# Mutating a minibinder against an ester cyclase

The target is an ester cyclase from Actinomycetes.

Target sequence: MSGQIDAVRRMIRAYNTGVTDDVAEYIHPEYLNPAALEHMDVRGPESFAMAVTWLRMTFSEEARLEEVRIEERGDWVRAHLVLYGRHVGDLVGMAPTGRVFSGEQIHLIRFVDGRIRDHRDWPDYQGTYRQLGSPWPEPSGWRA

Starting binder sequence: MEVEPHSREDLEELIEALKEVIIELVDKGSLEKVDREAMERLEEAMRPFPRTGRRIRATIEEGKDADEILDGLDRIYNRLLGALRQ

Co-folded model of the target and the binder:
Amino acid sequence: MSGQIDAVRRMIRAYNTGVTDDVAEYIHPEYLNPAALEHMDVRGPESFAMAVTWLRMTFSEEARLEEVRIEERGDWVRAHLVLYGRHVGDLVGMAPTGRVFSGEQIHLIRFVDGRIRDHRDWPDYQGTYRQLGSPWPEPSGWRA
Amino acid sequence: MEVEPHSREDLEELIEALKEVIIELVDKGSLEKVDREAMERLEEAMRPFPRTGRRIRATIEEGKDADEILDGLDRIYNRLLGALRQ
């Protein structure tokens, strides 16, 4: 089994358990996911741990990323996952609905020096908001 | 924030069309292999956004490889998401 695929599975386990005390073993000091925490100037294992906390506070401690397929291409790993969650925290201005949902996610992960450095993910925002009873996030200024 | 004046629906359509192209680029590994219909939907969705559309086209045309194109498109995508959430 590839060490890169093992590292991605460790990353998934961190999301699923909230355990982040060993993340520096597989998360690069310069790790960045620009979508996970907008406008944050934080990198590395700390920023990854913050994303884990955010996911579990927003979608519950029972939130689960399930592996559909993980493929390795050189120093890249592509992961197709499904997120199962319950909407219990503020979701970018949407008050918690208490509703359960599931949504596919595509993750692209690049390794440098044997650790995850570049991480991009593309959640199914449209499908998730639909399941939560909102067609999209409420637009700023839209109210009036 | 530098997104052109737009309807909410136009912005949502652009975000989704761009996401489709990004996901296909990830899946296929090169822009040349991205589904023609996904590219066509992106062109249609860019029509109300002349400045953003120019940036997307420039990213595609000037990118030296799939990684550089992906990085540029993902940056634009996240900026558009920020505009939607404002």

All structures and binding effects here are predicted by computation, not measured by experiment.

## Trial 1: D to E at position 27, L to R at position 81

The starting design is the first template, the design to which mutations are applied. Its D27, in helix 1, forms a salt bridge and a backbone hydrogen bond with target R78, while its L81, in helix 4, rests on target Y125.

The calculation disfavors the pair and finds no reliable binding arrangement. A longer acid may misalign the bridge, or a charge may suit Y125 poorly.

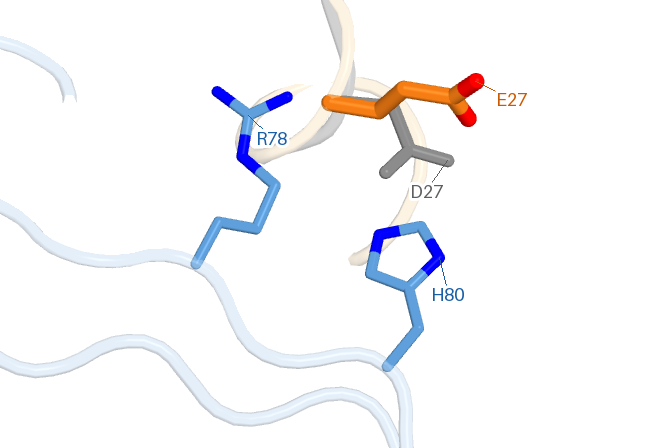
D to E at position 27, overlaid on the template's pose near target R78 and H80, with the old side chain gray, the new one orange and target residues blue. In every panel, a dashed line is a polar contact in that particular model; the discussion ignores those that don't recur across predictions.

## Trial 2: I to M at position 22, K to R at position 28

Binder I22 lies against target W122, and binder K28 grazes target R73 and R78. Both mutations keep the chemical class of the side chain.

The variant is disfavored and cannot be placed with confidence. Flexible methionine may fit the tryptophan less well than branched isoleucine, although neither mutation is tested alone.

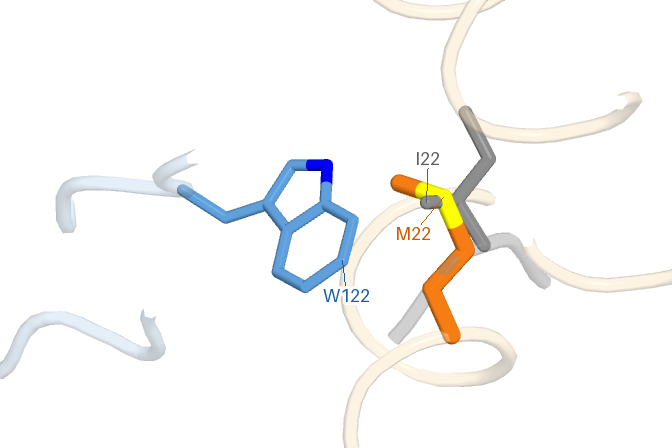
I to M at position 22, beside target W122.

## Trial 3: R to M at position 8, D to F at position 74

Two charged binder residues become nonpolar. R8 only brushes target P137, whereas D74 pairs with target R120 and both touches and hydrogen-bonds to target W122.

This combination is disfavored, with no dependable pose. Phenylalanine can make neither of the aspartate's polar bonds, a plausible cause, though position 8 may contribute.

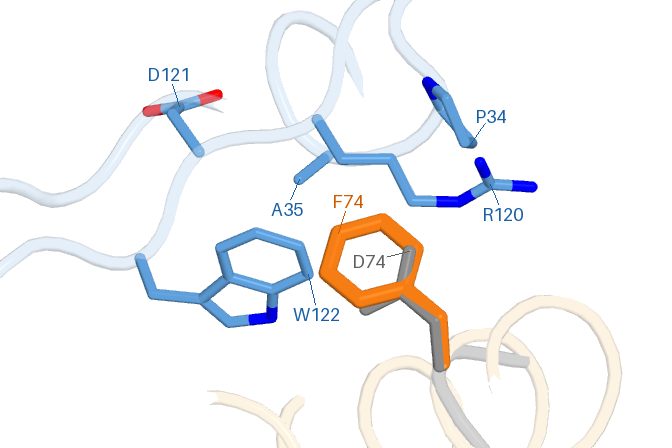
D to F at position 74, overlaid on the template's pose near target P34, A35, R120 and W122.

## Trial 4: D to L at position 67

Leucine replaces binder D67, which sits in helix 4 against target W76.

The calculation is essentially indifferent, and the template is kept. The pose shifts, but L67 still meets W76. A nonpolar side chain apparently offers no net advantage here.

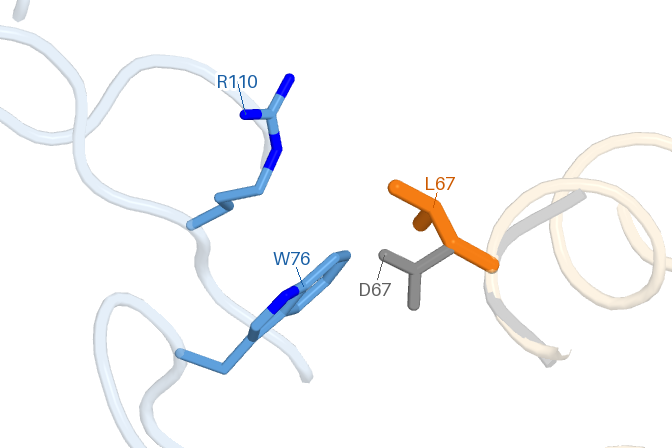
D to L at position 67, with target W76 and R110.

## Trial 5: D to S at position 67, R to M at position 85

Both mutations remove a binder charge: D67 touches target W76, and R85, in the terminal loop, leans on target V92.

Together they are disfavored. No trustworthy pose emerges, so the contacts cannot show which is responsible.

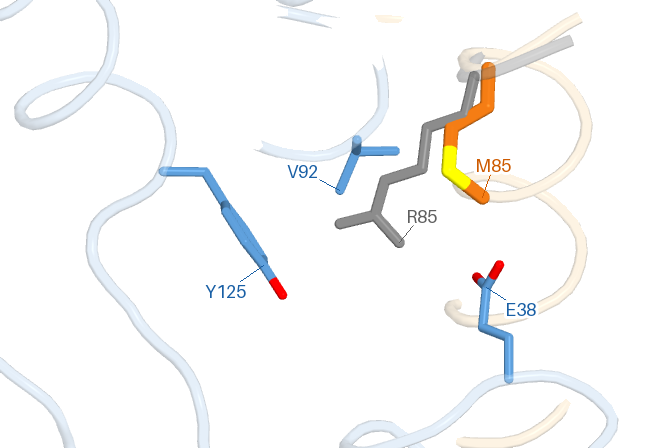
R to M at position 85, overlaid on the template's pose near target E38, V92 and Y125.

## Trial 6: L to F at position 84

An aromatic ring replaces binder L84, which ends helix 4 and only just reaches target W136.

The calculation strongly favors this mutation, and the variant becomes the template. F84 nestles against W136, P137 and P139 in a target loop, probably because a broad, flat ring complements tryptophan and proline surfaces. The pose also shifts. Binder R8 now lies on target W136, binder E12 hydrogen-bonds to it, and binder L11 meets target P139, while binder V26 gives up its packing against target R78.

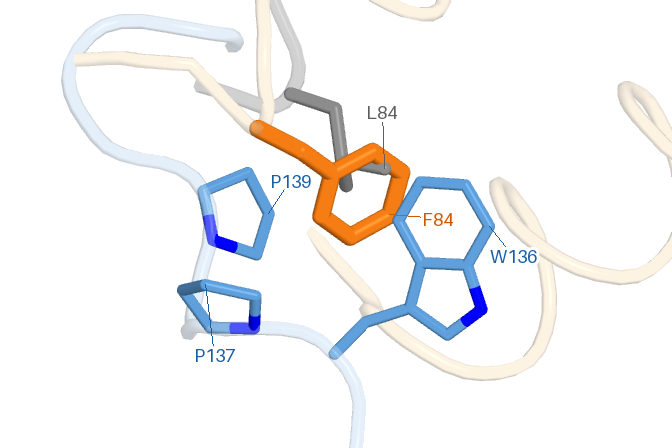
L to F at position 84, with target W136, P137 and P139.

## Trial 7: K to N at position 19, V to I at position 26

In the new template, K19 lies along target W122 and hydrogen-bonds to the backbone of target P123. Binder V26 sits among target W76, L108 and W122, its backbone hydrogen-bonded to target R73.

The pair is strongly disfavored, leaving the binder's placement uncertain. Asparagine may be too short to reach P123, and isoleucine may crowd the valine's site.

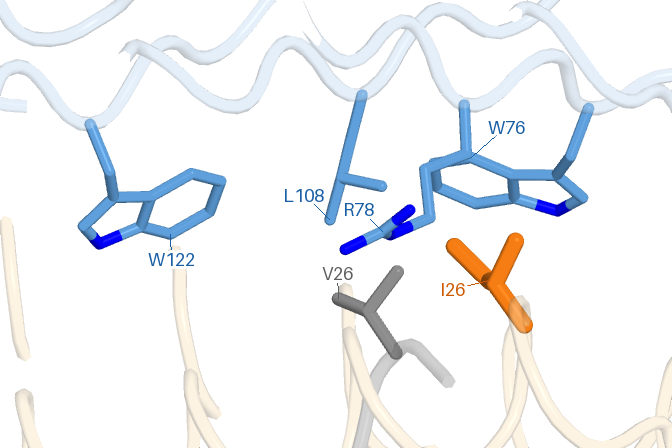
V to I at position 26, with target W76, R78, L108 and W122.

## Trial 8: N to H at position 78, F to Y at position 84

Binder N78 touches target A35. Binder F84, which here gains a hydroxyl, contacts target W136, P137 and P139.

The calculation strongly disfavors the result. H78 still meets A35, but Y84 retains only W136, and binder L11 loses P139. This suggests that the hydroxyl fits poorly beside the prolines, without clearing the histidine.

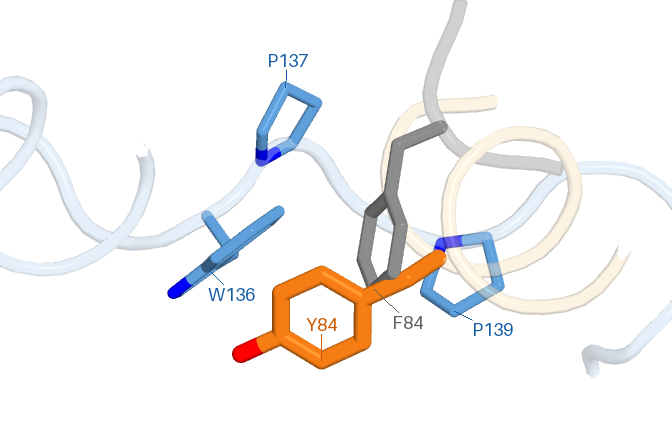
F to Y at position 84, with target W136, P137 and P139.

## Trial 9: R to G at position 8, R to Y at position 85

Two binder arginines are replaced. R8 spans target P135, W136 and P139 and forms a salt bridge with target E138. R85 touches target V92 and hydrogen-bonds to target Y125.

This variant is strongly disfavored. In a shifted pose, Y85 lies against target Y125, Q126 and Y129 and hydrogen-bonds to the backbone of the first two, but G8 merely skims target P137. Binder L11, D67 and L81 lose their respective contacts with target P139, R110 and W136. The tyrosine's gains seem not to repay these losses, and glycine may also loosen helix 1.

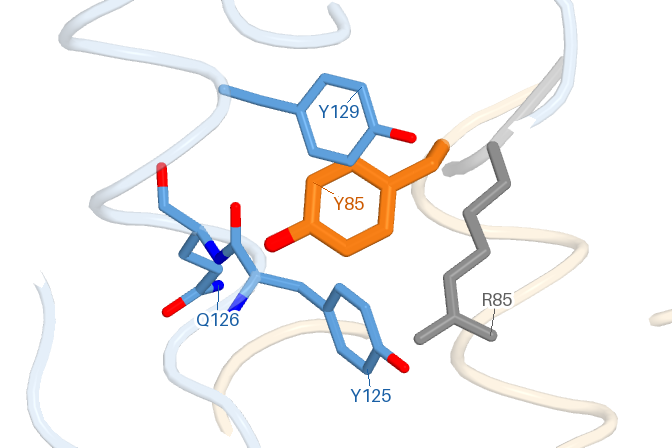
R to Y at position 85, with the template overlaid on the new pose near target Y125, Q126 and Y129.

## Trial 10: A to H at position 83

Histidine replaces the binder's small A83, which is tucked against target W142.

The mutation is disfavored. H83 makes only glancing contact with target P139 and S140, and binder D74 and N78 lose their packing against target R120 and A35, respectively. The ring probably cannot fit where the methyl group does, disturbing contacts along helix 4.

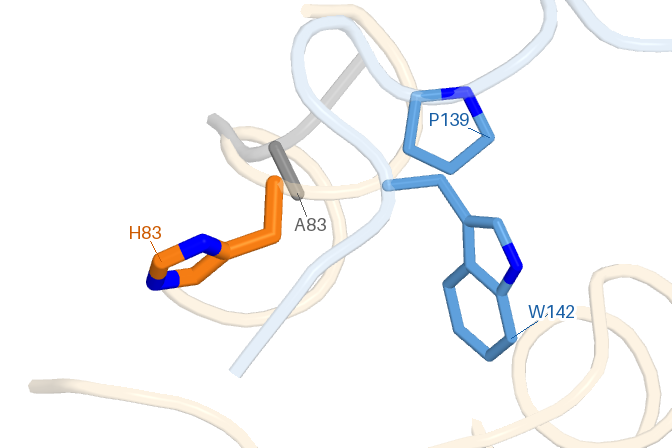
A to H at position 83, with target P139 and W142.

## Trial 11: K to F at position 19

Phenylalanine replaces binder K19, which contacts target W122 and hydrogen-bonds to the backbone of target P123.

The calculation strongly disfavors it and yields no convincing pose. Lysine likely suits this site because its slender chain can follow the tryptophan and still deliver a hydrogen-bond donor. Neither phenylalanine nor the earlier asparagine combines that reach with a donor.

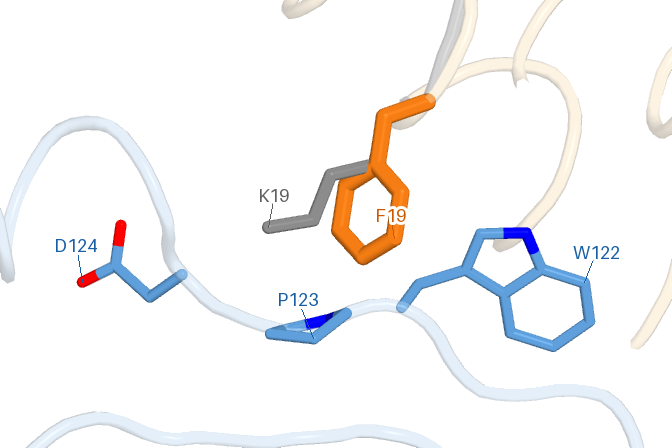
K to F at position 19, overlaid on the template's pose near target W122, P123 and D124.

## Trial 12: L to V at position 11, F to I at position 84

Binder L11 and F84 converge on target P139, and F84 also covers target W136 and P137. Both become smaller and branched near the backbone.

The pair is strongly disfavored, and no reliable complex is predicted. The shorter side chains presumably fail to reach across the loop, though their separate effects are unknown.

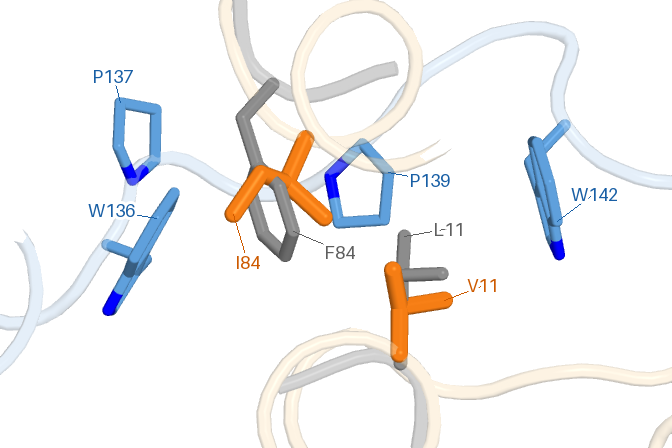
F to I at position 84 and L to V at position 11, overlaid on the template's pose near target W136, P137, P139 and W142.

## Trial 13: E to G at position 9

Glycine replaces binder E9, a helix 1 residue with no persistent target contact.

The calculation strongly disfavors the change. G9 likewise has no steady partner, and binder E12 loses its hydrogen bond to target W136. The contacts hardly explain so large an effect; glycine may destabilize the helix that presents the neighboring side chains.

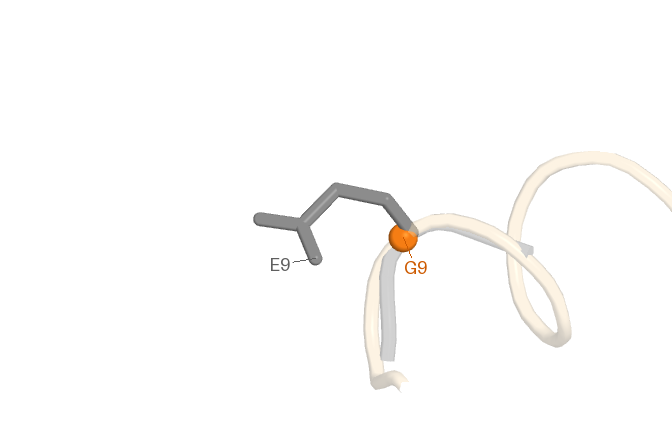
E to G at position 9, with no target residue near enough to draw.

## Trial 14: E to H at position 16

Binder E16, which rests against target Q126, becomes histidine.

This mutation is strongly disfavored. H16 scarcely reaches Q126, and the pose shifts. Binder V26, D67 and R85 gain packing against target R78, W76 and Y125, respectively, while binder R8 and Q86 lose theirs against target W136 and S140. A looser hold on that target loop may outweigh the gains.

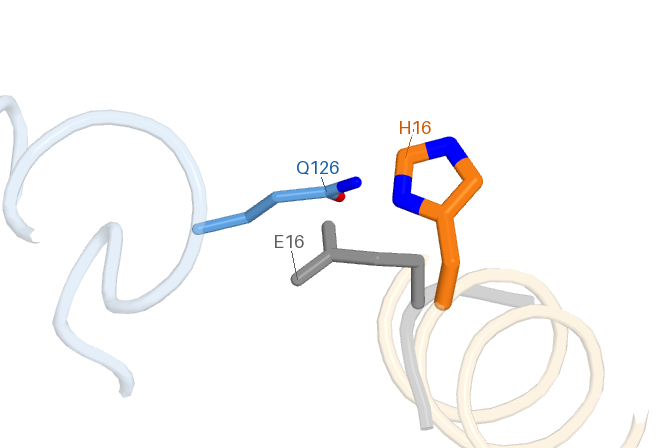
E to H at position 16, beside target Q126.

## Trial 15: E to A at position 12, D to E at position 67

Binder E12 lies against target W136 and hydrogen-bonds to it and to target Q126. Binder D67 forms a salt bridge with target R110.

The calculation favors the pair, and both mutations enter the template. A12 keeps the W136 contact without the hydrogen bonds, E67 only grazes R110, and binder E16 comes close to the like charge of target D124. These contacts do not explain the gain. Both new residues generally suit helices better than those they replace, which may help, but neither can be credited alone.

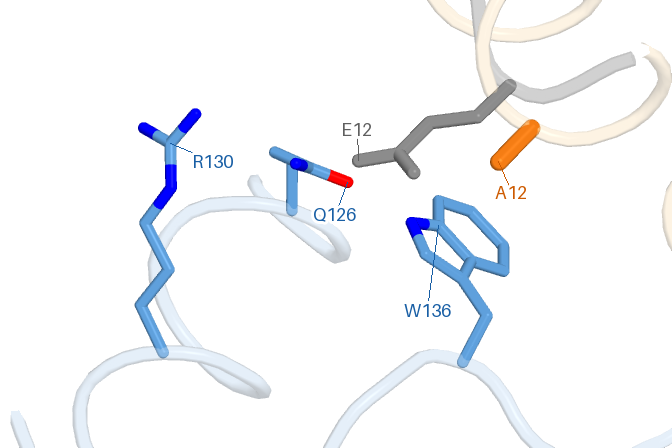
E to A at position 12, with target Q126, R130 and W136.

## Trial 16: R to K at position 8, D to L at position 27

Binder R8 stretches over target P135, W136, P137 and P139 and pairs with target E138. Binder D27 forms a salt bridge with target R78.

The variant is strongly disfavored. K8 keeps only P137, while L27 rests on R78 and makes a backbone hydrogen bond to target R73. Binder L11 and F84 both lose P139, and binder A83 loses its backbone hydrogen bond to target S140. Lysine may be a poor substitute for arginine's flat guanidinium group, although the lost bridge at position 27 could also matter.

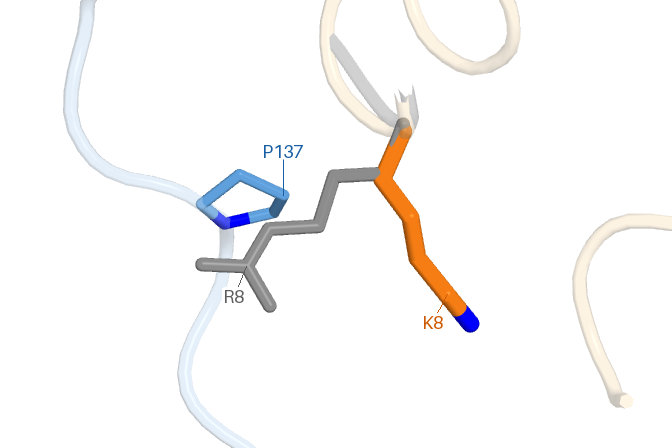
R to K at position 8, with the template overlaid on the new pose near target P137.

## The resulting design

The best design comes from trial 15 and is strongly favored over the start. It carries L to F at position 84, E to A at position 12 and D to E at position 67, and its interface is predicted with confidence.

Final binder sequence: MEVEPHSREDLAELIEALKEVIIELVDKGSLEKVDREAMERLEEAMRPFPRTGRRIRATIEEGKDAEEILDGLDRIYNRLLGAFRQ

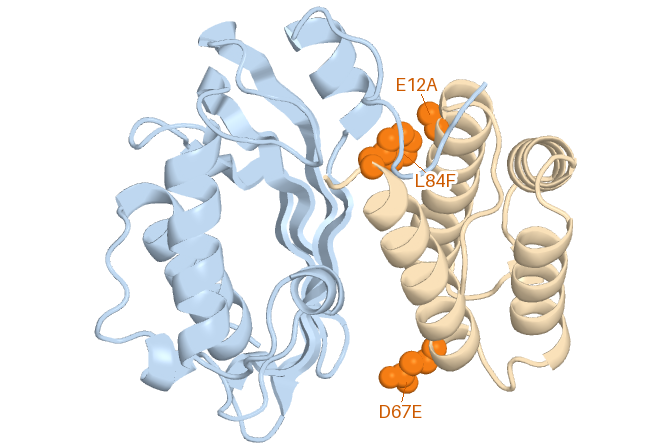
The final complex, with the target pale blue, the binder pale orange and side chains that differ from the start as orange spheres.

## What this target wants from a binder

The predictions favor close coverage of the target loop from P135 to W142. Phenylalanine at binder position 84 is the clearest single gain. Around it, the binder retains arginine at 8, leucine at 11 and a small alanine at 83, with A12, I15 and L81 also meeting target W136.

A second patch centers on target W122, surrounded by binder I22, I23, V26, L70 and Y77. The favored design borders this largely nonpolar cluster with lysine at 19 for the target backbone, glutamate at 16 beside target Q126, and aspartates at 27, 71 and 74 for target R78 and R120. Several of these preferences rest only on modelled contacts or paired mutations.

Single mutations argue against phenylalanine at binder position 19, histidine at 16 or 83, and glycine at 9, even though that helical position has no steady contact. Paired mutations add more tentative cautions against tyrosine or isoleucine at 84, replacing R8, and altering the aspartates at 27 and 74.